The target was a glyoxalase from Bacillales, possibly a single domain of it: MELKHINLTVDNIGETREFLQTYFDFTLKTEAGKNPEVLLGKDGFILTLMQGKDVSYPKTFHIGFPQKSKEDVDNIHTSLKVAGYKVPDPKVTPHGYTFYIKAPGNFMIEVLAFI

The starting binder was a nanobody (VHH) of 120 residues: EVQLVESGGGLVQPGGSLRLSCAASGFTISDYQMHWVRQAPGKGLEWIGRIYRSGGTEYAPSLKSLVTISRDNSKNTLYLQMNSLRAEDTATYYCVRVGADPSGRVQIHWGQGTTVTVSS

The site was mostly helical. One stretch of the target supplied Glu15, Glu18, Gln21, Thr22 and Tyr23, followed by Asp25 in a loop. Another supplied Glu71, Asp72, Asn75, Thr78, Ser79, Val82 and Ala83, followed by loop residues Gly84 and Tyr85.

Residues are numbered sequentially along each chain, not by an antibody scheme. Every structure and binding effect described here was computed, not measured. Each trial made one swap in the reference, meaning the best design up to that point.

## Trial 1: p.Gln33Glu

With p.Gln33Glu, the nanobody was predicted to bind better than the starting design. In CDR1, glutamine had hydrogen-bonded to target Thr22 and Tyr23 while resting against Thr22. The similarly sized but charged glutamate kept the packing and only the Tyr23 bond, so the contacts did not explain the gain. This variant became the reference.

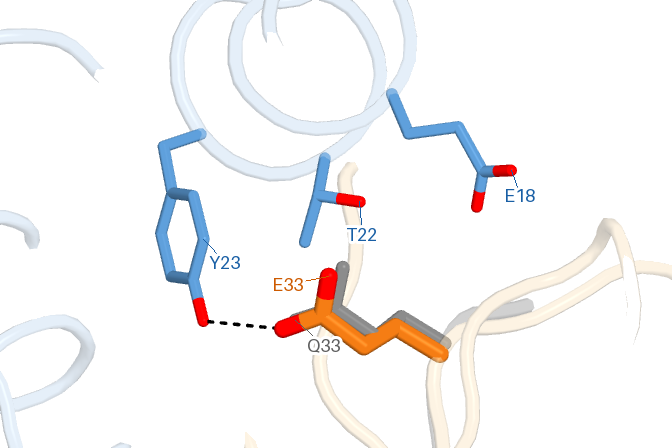
The p.Gln33Glu swap, with the old side chain gray, the new one orange, and target Glu18, Thr22 and Tyr23 blue. Here and below, any dashes link polar atoms that lie close in one sampled model; the discussion ignores those that don't recur across predictions.

## Trial 2: p.Arg50Glu

The p.Arg50Glu swap merited a look because it severely impaired predicted binding. The CDR2 arginine had hydrogen-bonded to the target's Ala83 backbone and to Tyr85, against which it also lay. Glutamate is shorter, oppositely charged and unable to donate such bonds, which probably accounted for the loss, although the variant could not be placed reliably on the target. Arg50 stayed.

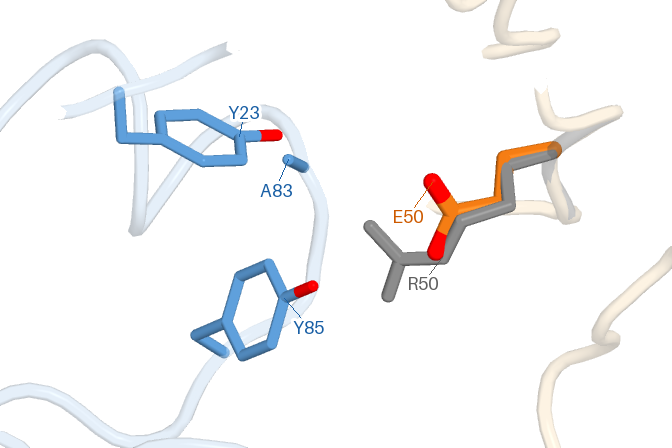
The p.Arg50Glu variant laid onto the reference's pose, with target Tyr23, Ala83 and Tyr85.

## Trial 3: p.Asp101Asn

Introduced into the reference, p.Asp101Asn left modelled binding about the same. Neither side chain at this CDR3 position held a steady contact with the target, suggesting that its charge mattered little. Binder Val106 gained a backbone hydrogen bond to target Asn75 without evident benefit, and the swap was not kept.

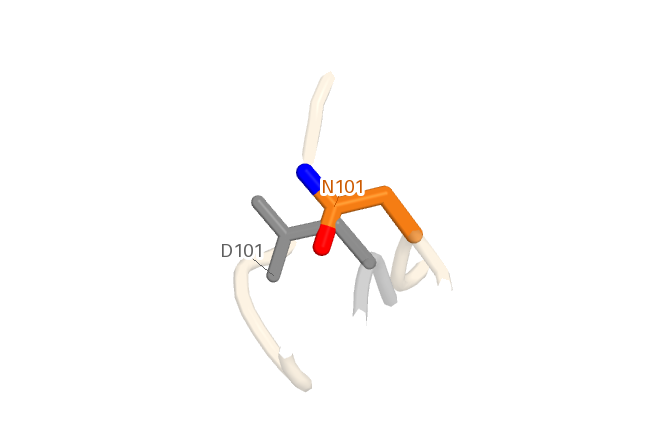
The p.Asp101Asn swap, with no target residue near enough to draw.

## Trial 4: p.Val106Thr

With p.Val106Thr, the design fell below the reference in predicted binding. The CDR3 valine had nestled against target Tyr23 and Ile76. Threonine, which replaces one methyl group with a hydroxyl, instead hydrogen-bonded to the Tyr23 backbone. That bond apparently did not repay the lost nonpolar contact, and valine was retained.

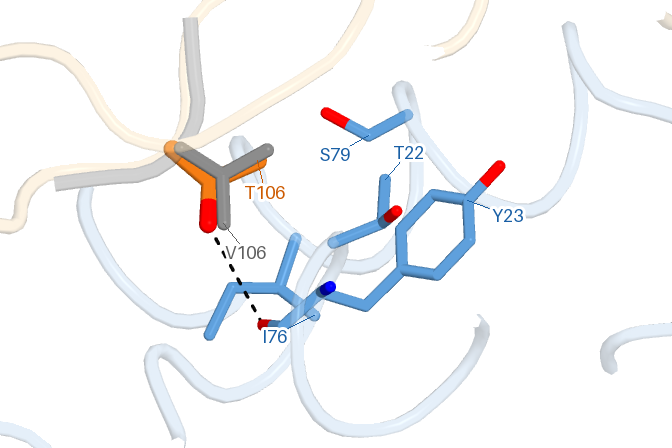
The p.Val106Thr swap beside target Thr22, Tyr23, Ile76 and Ser79.

## Trial 5: p.Val98Ile

The p.Val98Ile swap deserved attention because it improved computed binding. Valine in CDR3 had touched target Thr22 and Tyr23; isoleucine, one carbon larger, also reached Ala83 and plausibly filled the space between the two helical stretches better. Elsewhere, binder Arg53 gained a salt bridge to target Glu18, and binder Val106 a backbone hydrogen bond to target Asn75. Ile98 was carried forward.

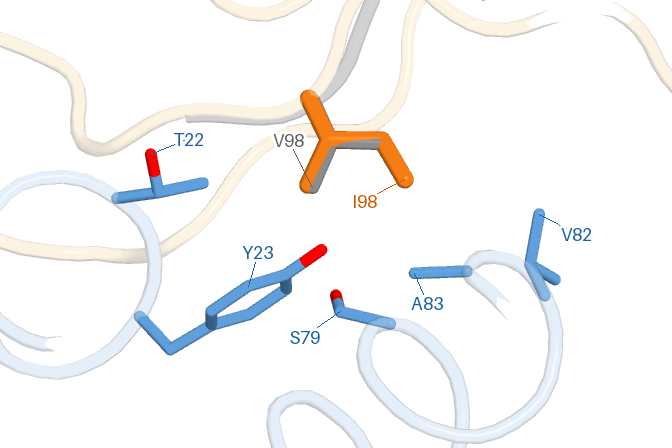
The p.Val98Ile swap among target Thr22, Tyr23, Ser79, Val82 and Ala83.

## Trial 6: p.Ile108Val

Placed in the reference, p.Ile108Val did not appreciably alter predicted binding. The CDR3 isoleucine had leaned on target Thr78 and Ser79, whereas the shorter valine reached only Ser79. Binder Glu33 also no longer lay close to the like-charged target Glu18. The Thr78 contact seemed dispensable, but with no gain the reference stood.

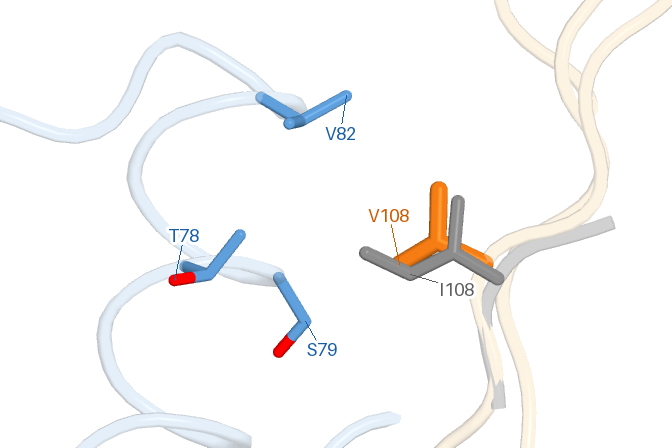
The p.Ile108Val swap beside target Thr78, Ser79 and Val82.

## Trial 7: p.Ile98Tyr

With p.Ile98Tyr, the nanobody was expected to bind far worse than the reference. Tyrosine kept isoleucine's contacts, added target Ser79, and hydrogen-bonded to the backbones of Ser79 and Ala83. However, target Glu18 lost its salt bridge to binder Arg53 and its backbone hydrogen bond with binder Ser54, and binder Val106 lost its bond to target Asn75. The bulky ring may have made local contacts at the expense of the wider fit. Ile98 remained.

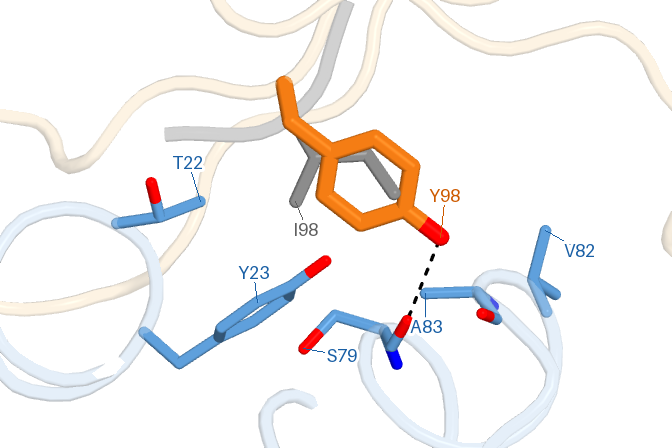
The p.Ile98Tyr swap among target Thr22, Tyr23, Ser79, Val82 and Ala83.

## Trial 8: p.Ser103Arg

The p.Ser103Arg swap was of interest because it scarcely moved modelled binding. The CDR3 serine had only grazed target Lys42, and arginine found no lasting partner. Despite the site's acidic residues, a positive charge here apparently offered nothing, and the swap was set aside.

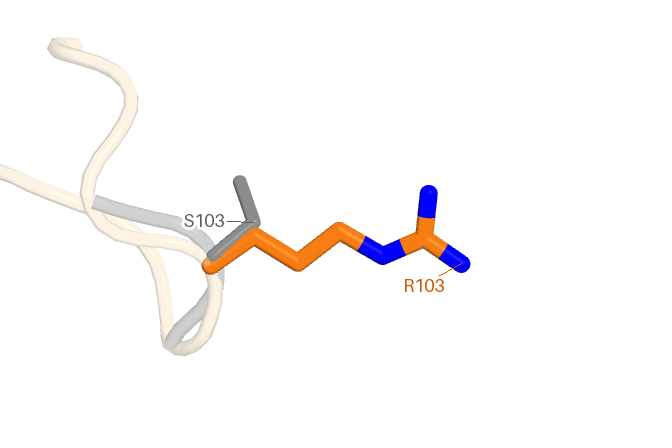
The p.Ser103Arg swap, with no target residue close enough to show.

## Trial 9: p.His35Tyr

Made in the reference, p.His35Tyr sharply weakened predicted binding. The CDR1 histidine had sat against target Ala83. Tyrosine preserved that contact and hydrogen-bonded to target Tyr23, while binder Ile98 gained contact with target Ser79. Binder Glu33, however, lost its own bond to Tyr23, so the larger ring may have displaced a more useful partner. Histidine was kept.

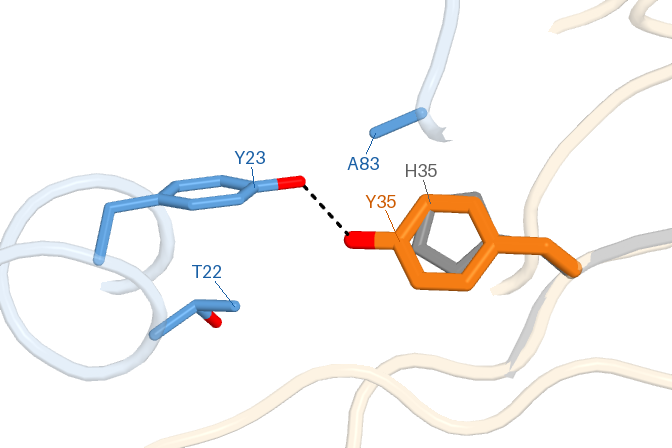
The p.His35Tyr swap beside target Thr22, Tyr23 and Ala83.

## Trial 10: p.Tyr52Trp

With p.Tyr52Trp, the design stood alongside the reference in computed binding. Either aromatic ring in CDR2 lay against target Glu18. Binder Glu33 gained packing with target Tyr23 and was no longer near Glu18, while binder Arg53 lost its salt bridge to Glu18 and its hydrogen bond to target Thr22. These shifts may have offset one another, and Tyr52 stayed.

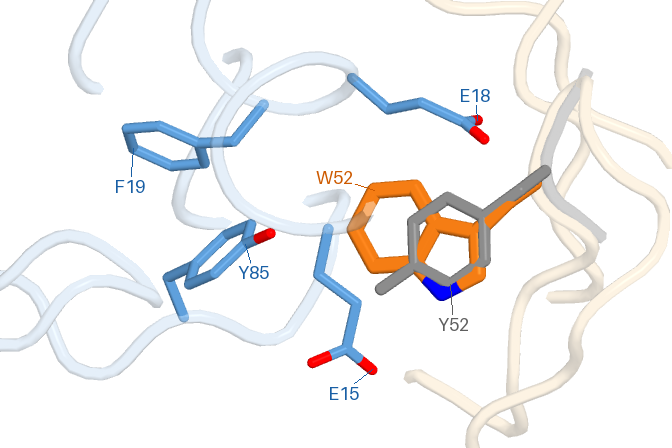
The p.Tyr52Trp swap with target Glu15, Glu18, Phe19 and Tyr85.

## Trial 11: p.Ala100Pro

The p.Ala100Pro swap was worth examining because it strengthened predicted binding. Alanine in CDR3 had contacted target Asp25; proline touched Thr22 as well, and binder Arg105 came to rest against target Asn75. Proline's ring adds nonpolar surface and restricts the backbone, either of which could have helped seat the loop. Pro100 joined the reference.

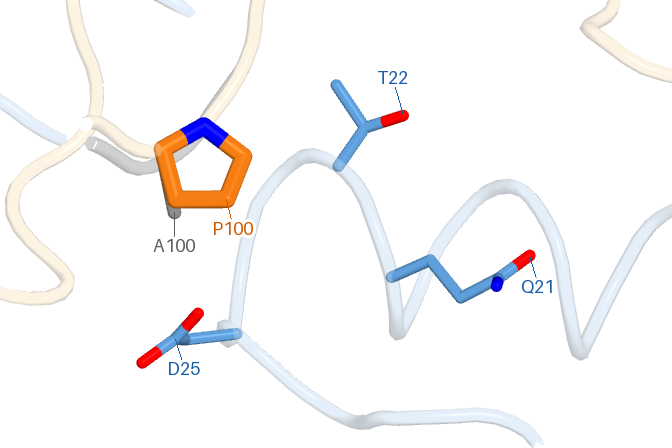
The p.Ala100Pro swap beside target Gln21, Thr22 and Asp25.

## Trial 12: p.Glu58Ser

Introduced into the reference, p.Glu58Ser left expected binding essentially unchanged. The CDR2 glutamate had sat near the similarly negative target Glu15, while serine made no stable contact. Any repulsion was probably weak, perhaps screened by water, and the swap was not adopted.

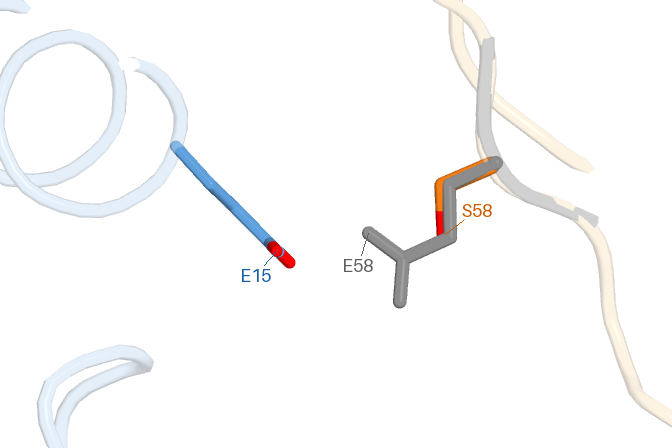
The p.Glu58Ser swap near target Glu15.

## Trial 13: p.Ile108Thr

With p.Ile108Thr, predicted binding was about level with the reference. Threonine gave up isoleucine's packing against target Thr78 and Ser79, merely brushing the latter. Binder Val106 picked up contacts with target Asn75, Ile76 and Ser79, possibly compensating, while binder Arg105 lost its contact with Asn75. Position 108 again appeared tolerant, and isoleucine remained.

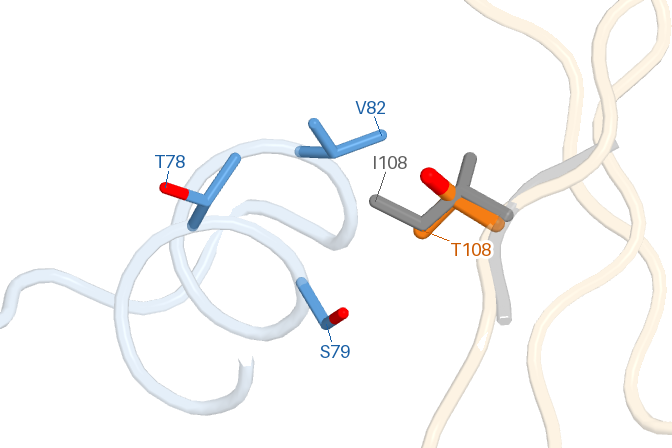
The p.Ile108Thr swap beside target Thr78, Ser79 and Val82.

## Trial 14: p.Val96Ile

The p.Val96Ile swap was instructive because it made little difference to modelled binding. Both side chains, at the base of CDR3, only skimmed target Val82. Unlike at position 98, the extra carbon found no new partner, and binder Ile108 lost contact with target Thr78. The reference was unchanged.

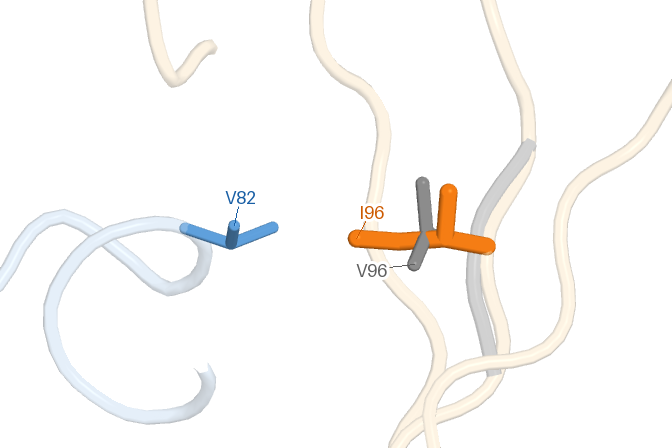
The p.Val96Ile swap near target Val82.

## Trial 15: p.Arg53Lys

Placed in the reference, p.Arg53Lys had no clear effect on predicted binding. Lysine preserved this CDR2 position's backbone hydrogen bond and packing with target Glu18, but lost the salt bridge and hydrogen-bonded to target Gln21 instead of Thr22. Binder Glu33 also lost its bond to Thr22. The salt bridge thus seemed inessential, though arginine was retained.

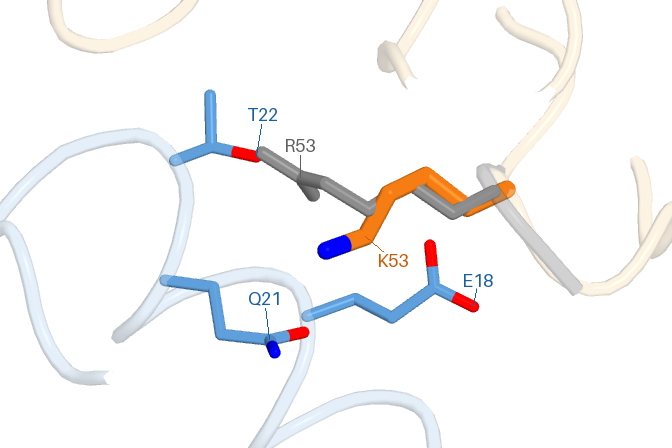
The p.Arg53Lys swap beside target Glu18, Gln21 and Thr22.

## Trial 16: p.Glu58His

With p.Glu58His, the nanobody was expected to bind about as well as the reference. Histidine removed the negative charge near target Glu15 but made only glancing contact with it. As with serine, relieving that pairing appeared to matter little, and the swap was not kept.

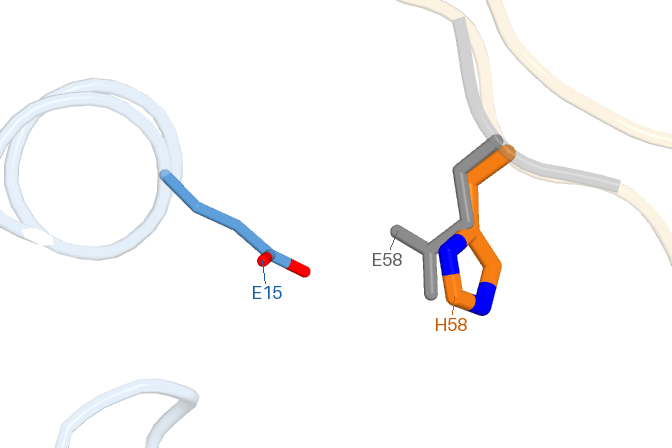
The p.Glu58His swap near target Glu15.

## The resulting design

The best design combined p.Gln33Glu, p.Val98Ile and p.Ala100Pro. It ranked far above the start in predicted binding, and its interface was modelled with confidence.

Its sequence was: EVQLVESGGGLVQPGGSLRLSCAASGFTISDYEMHWVRQAPGKGLEWIGRIYRSGGTEYAPSLKSLVTISRDNSKNTLYLQMNSLRAEDTATYYCVRIGPDPSGRVQIHWGQGTTVTVSS

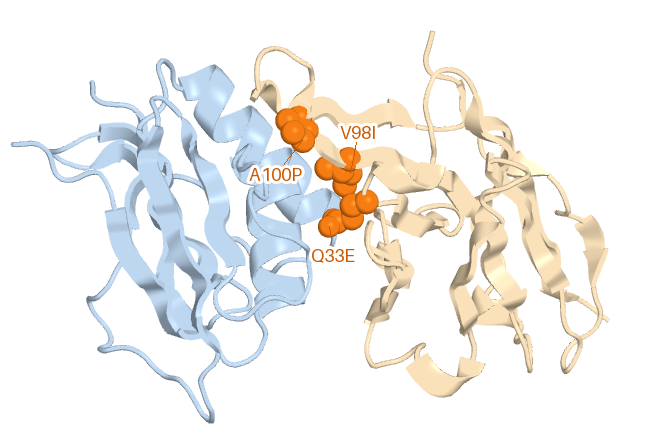
The whole final complex, with the target pale blue, the binder pale orange, and side chains that differ from the start as orange spheres.

## What the predictions favored

Around target Thr22, Tyr23 and Ala83, the predictions favored closely fitted nonpolar side chains in CDR3: isoleucine at binder position 98, proline at 100 and valine at 106. Beside these they preferred glutamate to glutamine at 33, histidine to tyrosine at 35, and arginine to glutamate at 50, where it bonded to the target's Ala83 backbone.

Binder residues 52 to 54 held target Glu18, accepting either aromatic residue tried at 52 and either basic residue at 53. The binder's framework Trp47 and Trp110 covered target Val82 to Gly84, and its Arg105 formed a salt bridge with target Asp72, but these three were never varied. Binder positions 58, 96, 101, 103 and 108 tolerated the swaps tried without benefiting.

The changes to avoid, by these predictions, were charge reversal at binder position 50, a bulky tyrosine at 35 or 98, and a polar threonine at 106. The last three each made new hydrogen bonding to the target yet lowered predicted binding, suggesting that a snug fit across this site counted for more than an added bond.